Researcher: The surface this nanobody covers is a patch of helices and an adjoining loop on the Cyclic-phosphate processing Receiver domain-containing protein.

The target sequence is: MKIYLDDERATPDGWHRAYWPEEVISHLQNGYVTEVSLDHDLGDDVHGTGYDVILWIEEAVALNGFIPPKIHVHSANSSAVAKMLAGVEAIERLAYSGQAFLSENRTDS

The starting binder is: QLQLVESGGGLVQAGGSMRLSCAASRNISTDLMGWHRQAPGKQRELVAKIYSRGTYYADSVKGRFTISRDNTKNTVYLQMNSLKVEDTAVYYCAAADVPSFKDYWGQGTQVTVSS

In silico complex, binder last:
């Protein structure tokens, strides 16, 4: 399943539409999500933003060995894109480091 | 660069308690921190880890061990309760520095649980 989180833009062909972070997180927990494409601004900050999905994935990878999907950011909010892409990079690094913490092999540095 | 120094190990009777400390040479509030152990003739195994506000425990220690962090002292703790002879091992503190992809390990502290 490929999930498109957006409140306004047309959903690309072959993608499942989600409106809120909790919908995306529910699908991620079911284990069938291969890709996500995240807007930041969803029209109601009380419900959350696309950044909440990134934070959830980050913790799940670090602590529970969650295998992250491929993550795209499609927001027009340039400052939000910067923080979300930094979060994507952290997820990639945590996925690597989390495997090292479960492995018998130590890094040499 | 990160240096980790474990302390608090020693000899304890089964059923007893012990607290391990891991002093870090810099702030560790954003690091993935953990404890591993290695018993004689066995592979090193993860015991517990802490990241942000969350924790993880291996099934063998869940409910008996508690990992915690004091960011004002740059220290990670492992509180070990209801100790068993099977908990006898060298315990290592470890940190993953997320930005650099580097893992850091302490020298280890021996914990010996006598029957």
């Amino acid at each position: 399943m490929k999930i498109y989180l957006d409140d306004e833009r047309a959903t690309p062909d072959g993608w499942h539409r989600a409106y809120w972070p909790e919908e995306v997180i529910s699908h991620l927990q079911n284990g069938y999500v291969t890709e996500v494409s995240l807007d930041h601004d969803l029209g109601d900050d009380v419900h959350g933003t696309g950044y909440d999905v990134i934070l959830w994935i980050e913790e799940a990878v670090a602590l529970n060995g969650f295998i992250p999907p491929k993550i795209h950011v499609h927001s027009a909010n340039s400052s939000a894109v910067a923080k979300m892409l930094a979060g994507v990079e952290a997820i990639e690094r945590l996925a690597y480091s989390g495997q090292a913490f479960l492995s018998e092999n130590r890094t040499d540095s | 660069q990160l240096q980790l120094v474990e302390s608090g190990g020693g000899l304890v009777q089964a059923g007893g308690s012990m607290r391990l400390s891991c002093a870090a040479s810099r702030n560790i509030s954003t690091d993935l921190m953990g404890w591993h152990r290695q018993a004689p003739g066995k592979q090193r195994e993860l015991v517990a880890k802490i990241y942000s506000r969350g924790t993880y425990y291996a099934d063998s220690v869940k409910g008996r061990f508690t990992i915690s962090r004091d960011n004002t002292k740059n220290t990670v703790y492992l509180q070990m309760n209801s100790l068993k002879v099977e908990d006898t091992a060298v315990y290592y503190c470890a940190a993953a520095d997320v930005p650099s992809f580097k893992d850091y390990w302490g020298q280890g502290t021996q914990v010996t649980v006598s029957s």

How should I read the comparisons?

Modeller: Every structure and effect here comes from computation, with nothing measured in a lab. Each step is compared with the template, the best design so far. Numbering runs sequentially along each chain, without an antibody scheme.

Researcher: What does Y51L+Y56V do in the binder's CDR2?

Modeller: Y51 hydrogen-bonds to target E58 and lies against E58, A62, L63 and L94, while Y56 rests on target L63. The pair is predicted to diminish binding sharply, leaving no reliable pose. Smaller side chains probably cover the helices poorly, and leucine cannot make that hydrogen bond, but the two effects cannot be separated.

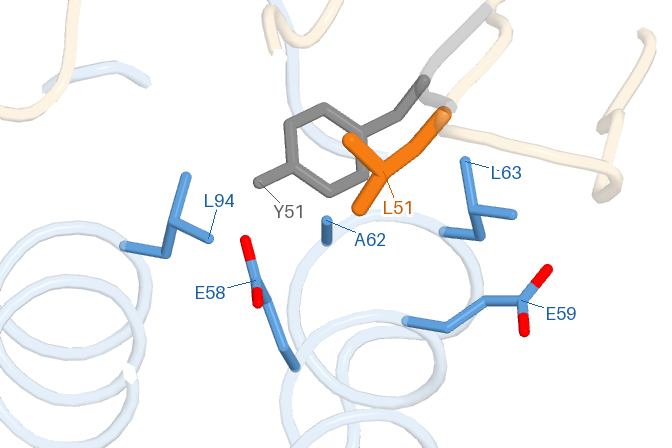
Y51L is shown near target E58, A62, L63 and L94, with the old side chain gray, the new one orange and target residues blue. The close-ups each come from a single predicted structure, whose polar contacts are dashed; the text counts only contacts that most of the models share.

Researcher: And K49M+D103H?

Modeller: K49, in CDR2, hydrogen-bonds to the backbone of target A62 and contacts L63. D103, in CDR3, only grazes target F101, T107 and S109. Together these substitutions are predicted to diminish binding greatly, and the binder's placement becomes uncertain. Methionine lacks lysine's hydrogen-bonding amine, though D103H may contribute too.

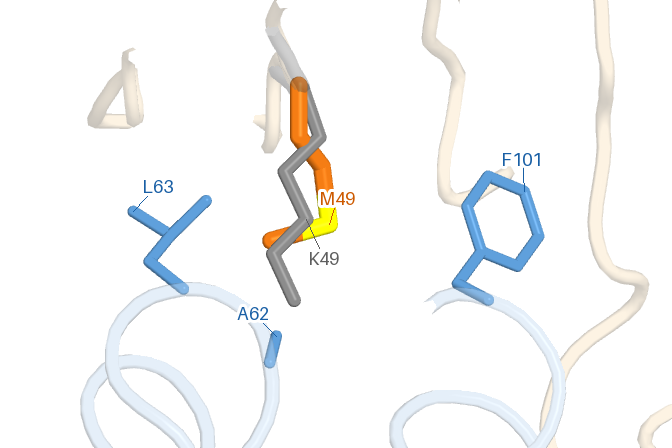
K49M is laid onto the template's pose beside target A62, L63 and F101.

Researcher: What about D103Y alone?

Modeller: Replacing that lightly touching aspartate is predicted to diminish binding. No dependable pose emerges, and the faint original contacts do not explain the loss.

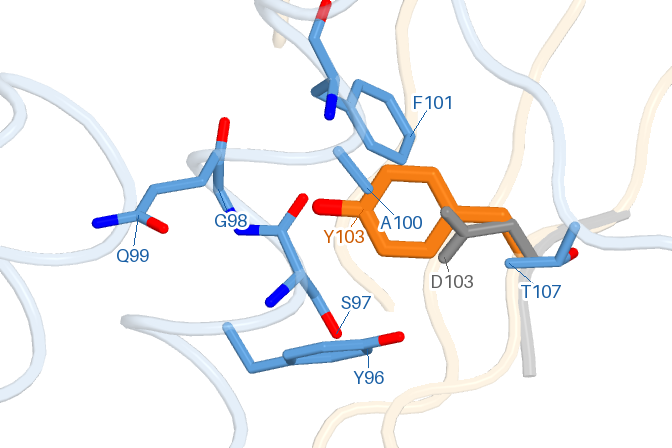
D103Y is overlaid on the template's pose near target Y96 through F101 and T107.

Researcher: How does F101P in the binder's CDR3 fare?

Modeller: The binder's F101 leans on target R93 and Y96. Predicted binding is essentially unchanged, so the template stays. Proline only brushes target Y96 and S97, suggesting that the aromatic ring's contacts add little.

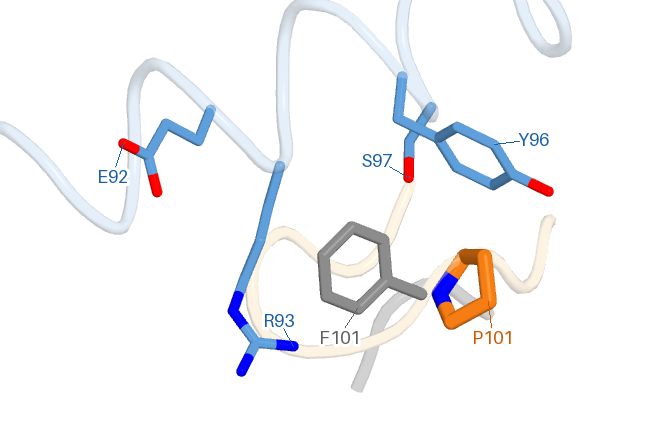
Binder F101P appears beside target E92, R93, Y96 and S97.

Researcher: Back in CDR2, what happens with G54Y?

Modeller: G54 sits just within reach of target E59 and L63. Tyrosine is predicted to diminish binding severely, with no clear docking arrangement. The loop may need glycine's small size or its backbone freedom.

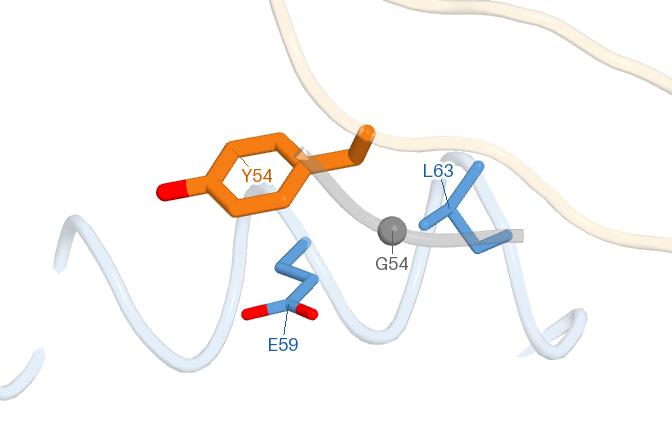
G54Y is shown with target E59 and L63.

Researcher: And I50W, in the same loop?

Modeller: I50 makes only glancing contact with target L63. This substitution is predicted to diminish binding greatly. There is no trustworthy pose to inspect, but tryptophan's bulk might disturb the neighbouring binder residues K49 and Y51.

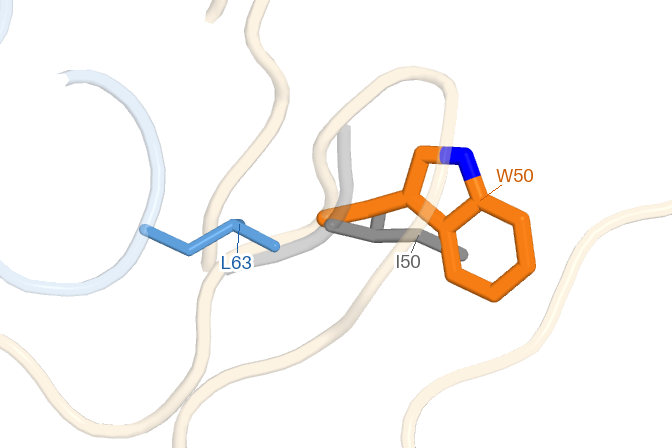
I50W is placed on the template's pose next to target L63.

Researcher: What does K49F do?

Modeller: It replaces the lysine that reaches the backbone of target A62 and rests on L63. Binding is predicted to diminish steeply, and the pose is unresolved. Neither phenylalanine nor the earlier methionine can donate that hydrogen bond, so hydrophobic contact alone seems insufficient here.

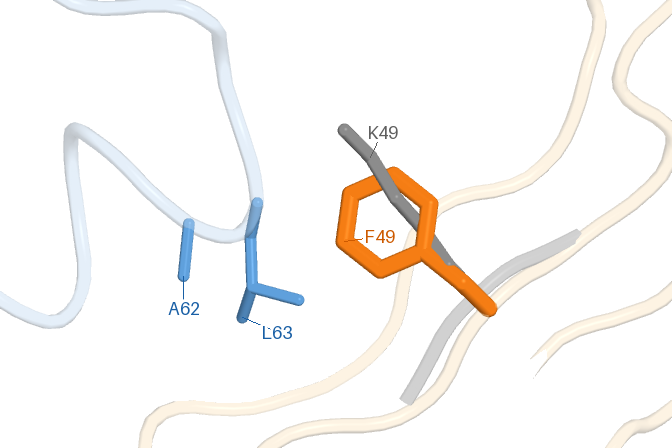
K49F is superimposed on the template's pose beside target A62 and L63.

Researcher: How about G54L?

Modeller: Here the glycine skimming target E59 and L63 becomes leucine, which is predicted to diminish binding heavily. Again no pose is reliable. With aromatic and aliphatic replacements both costly, crowding or backbone strain is a plausible cause.

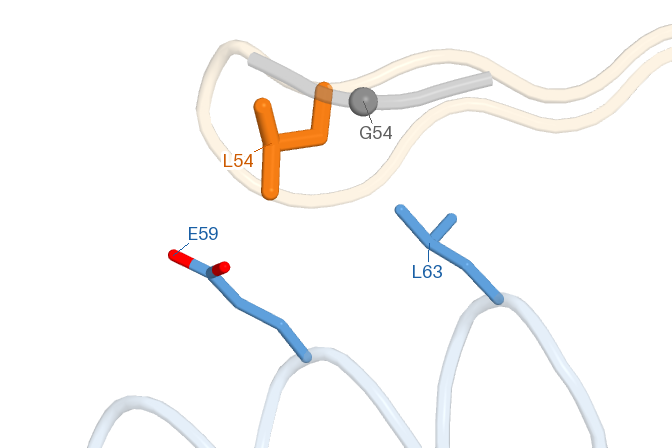
G54L is drawn near target E59 and L63.

Researcher: And its neighbour, T55P?

Modeller: T55 scarcely meets target L63. Proline is predicted to diminish binding, so the starting design remains the template. The new placement is uncertain, but proline restricts the backbone and removes its amide hydrogen, which may distort CDR2.

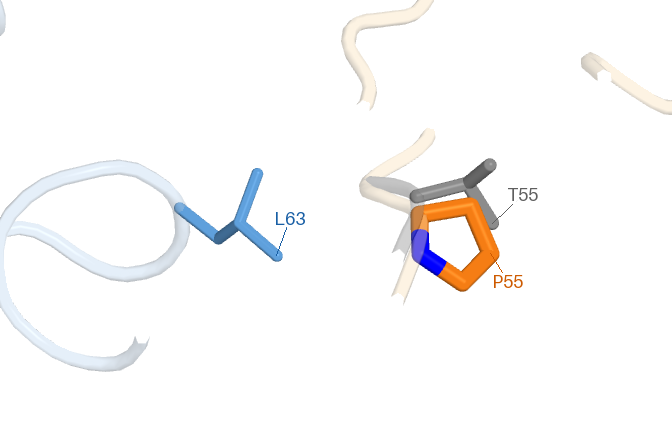
T55P appears alongside target L63.

Researcher: What follows from A96F in CDR3?

Modeller: A96 touches the target's F101. Phenylalanine is predicted to boost binding, and this variant becomes the template. The ring keeps that contact and also reaches target L94 and S97, although binder W105 loses its contact with target R106. The larger hydrophobic side chain probably fills space where the target's helix meets its loop.

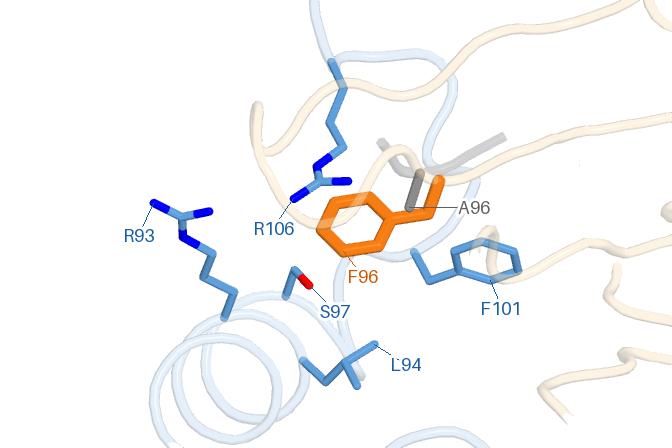
A96F is shown among target R93, L94, S97, F101 and R106.

Researcher: What about F101G+K102E in the binder?

Modeller: In this template, binder F101 lies against target R93, Y96 and S97, while K102 has no consistent partner. The pair is predicted to boost binding and is carried forward. G101 just grazes target R93, and E102 has no steady contact either. Elsewhere, binder A94, F96 and W105 gain contacts with target F101, R93 and R106 respectively, while binder V98 loses R93. Glycine may let CDR3 settle differently, but the charge reversal could also matter.

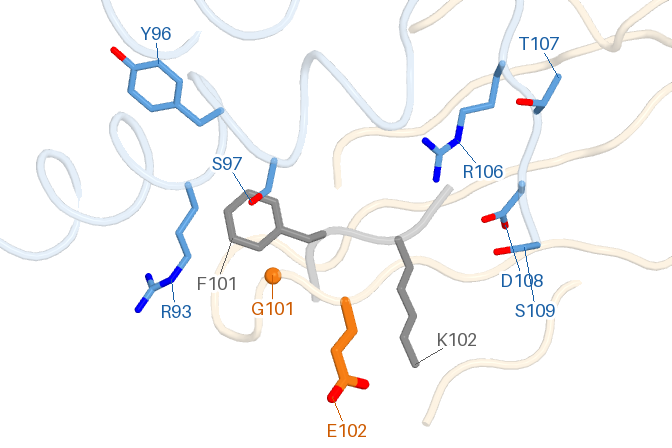
F101G+K102E is displayed with target R93, Y96, S97 and R106 through S109.

Researcher: How does D103L compare?

Modeller: D103 now contacts target F101 and forms a salt bridge with target R106. Predicted binding stays about level, and the template keeps aspartate. Leucine still touches target F101, but the salt bridge goes, as do binder A94's contact with F101 and binder W105's with F101 and R106. The salt bridge seems dispensable in this pose.

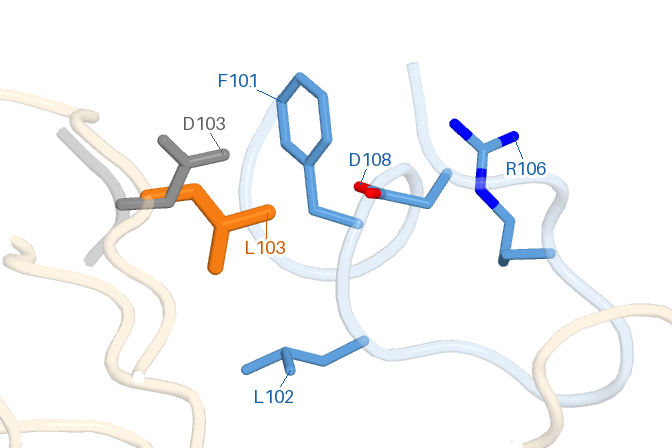
D103L is seen near target F101, L102, R106 and D108.

Researcher: And S52K in CDR2?

Modeller: S52 only brushes target E59. Lysine is predicted to boost binding and joins the template. It forms a salt bridge with target E58, and the pose shifts. Binder L32 and L46 gain contact with target F101, and binder H36 hydrogen-bonds to the backbone of target A100. Meanwhile, binder L32 leaves target L102, and binder D103 and W105 leave target F101. A positive charge likely suits this acidic part of the helix, though the rearrangement may share the credit.

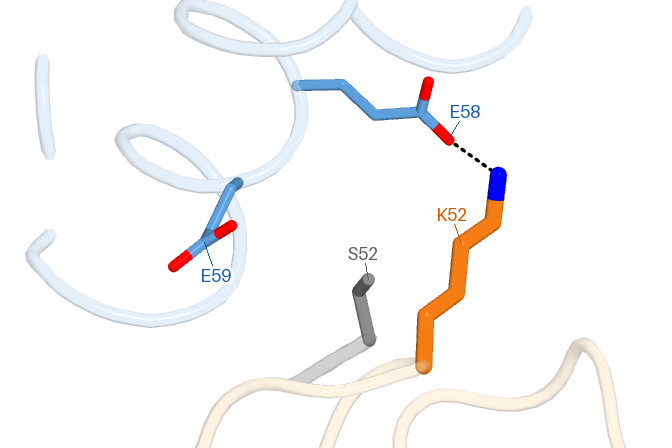
S52K is pictured with target E58 and E59.

Researcher: What does L32V do in CDR1?

Modeller: L32 spans target A62, L94 and F101. Shortening it is predicted to diminish binding sharply. Valine touches target F101 and L102 but misses both helical residues. Binder Y51 gains contact with target E59, yet binder L46 loses F101, and the hydrogen bonds from binder H36 and G101 to target A100 and G98 disappear. Leucine's reach probably helps seat the binder across helices and loop together.

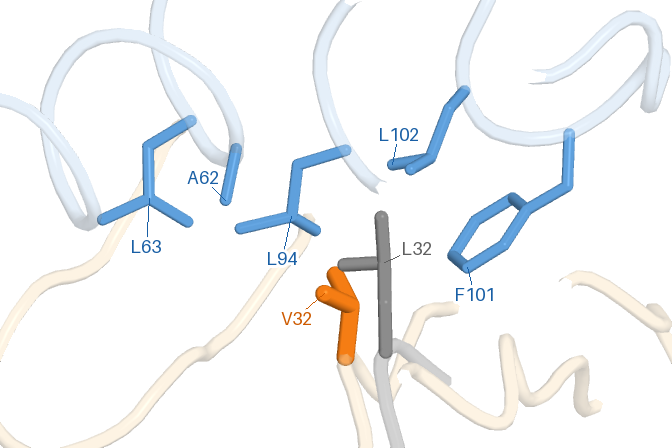
L32V is shown amid target A62, L63, L94, F101 and L102.

Researcher: What about Y51P?

Modeller: Y51 still hydrogen-bonds to target E58 and covers E58, A62, L63 and L94. Binding is predicted to diminish greatly. Proline retains only A62 and L63, and new packing and a salt bridge between binder R53 and target E59 do not compensate. Tyrosine's ring and hydroxyl appear important, consistent with the earlier pair containing Y51L, although proline may also strain the backbone.

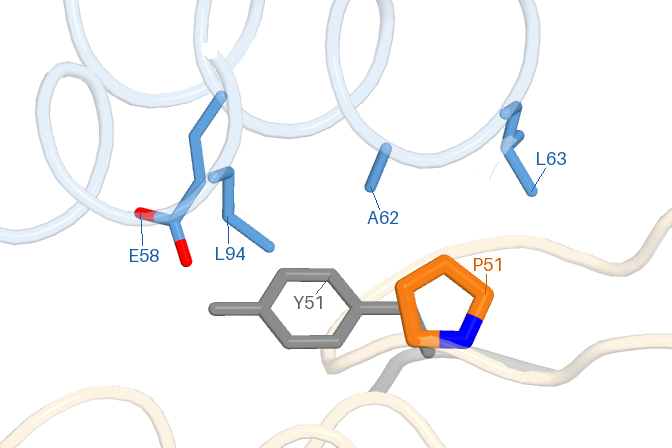
Y51P appears against target E58, A62, L63 and L94.

Researcher: And D103L on the current template?

Modeller: Since the pose shift, D103 nestles against target G98, Q99 and A100, hydrogen-bonding to the backbones of the latter two. This time leucine is predicted to diminish binding, so aspartate stays. Leucine contacts target F101 instead, binder L46 loses that residue, and the bonds from binder H36 and G101 to target A100 and G98 vanish. The same substitution is neutral on the earlier template, probably because aspartate does not anchor the target's backbone in that pose.

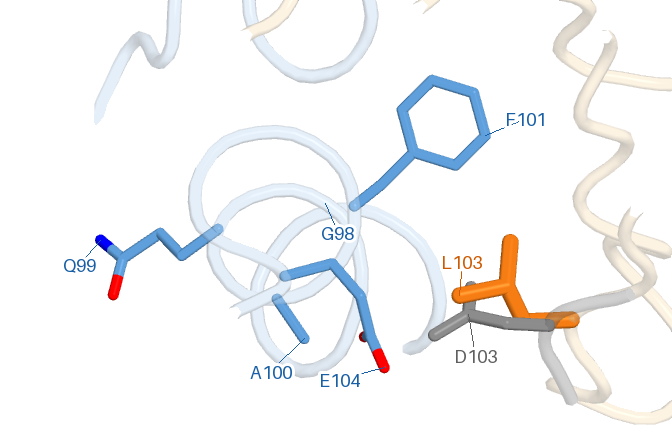
D103L is drawn beside target G98, Q99, A100, F101 and E104.

Researcher: Which design ranks highest overall?

Modeller: The one carrying S52K+A96F+F101G+K102E, a combination predicted to boost binding greatly over the start, with a confidently modelled interface.

Its sequence is: QLQLVESGGGLVQAGGSMRLSCAASRNISTDLMGWHRQAPGKQRELVAKIYKRGTYYADSVKGRFTISRDNTKNTVYLQMNSLKVEDTAVYYCAAFDVPSGEDYWGQGTQVTVSS

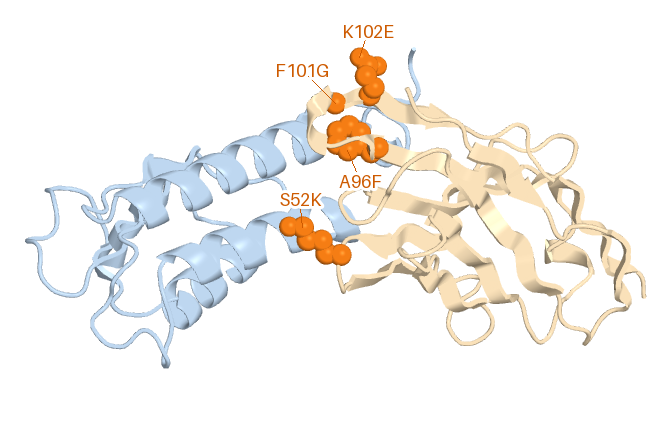
The whole final complex shows the target in pale blue and the binder in pale orange, with side chains that differ from the start as orange spheres.

Researcher: So what does this target want from a binder?

Modeller: Along the helix bearing target E58, A62 and L63, the predictions favor packing combined with well-placed polar groups. Binder K49 donates a hydrogen bond to the backbone, Y51 supplies a ring and a hydroxyl, K52 offers positive charge to E58, and Y56 covers L63.

Around target L94 and F101, they favor hydrophobic side chains with enough reach, namely binder L32 and F96. Binder H36, L46 and A94 also surround target F101, while binder V98 touches target A90 and L94, and the backbone of binder P99 bonds to target R93, though none of these five positions is varied here.

On the target's loop, the predictions favor hydrogen bonds to the backbone of G98 through A100, made by binder G101, D103 and H36. Glycine's benefit is seen only together with E102.

They disfavor hydrophobic replacements for binder K49, tryptophan at 50, bulky residues at 54, proline at 51 or 55, and the shorter valine at 32. At 103, they favor keeping aspartate once it holds the target's backbone, so a substitution that looks neutral in one pose needs judging again when the pose changes.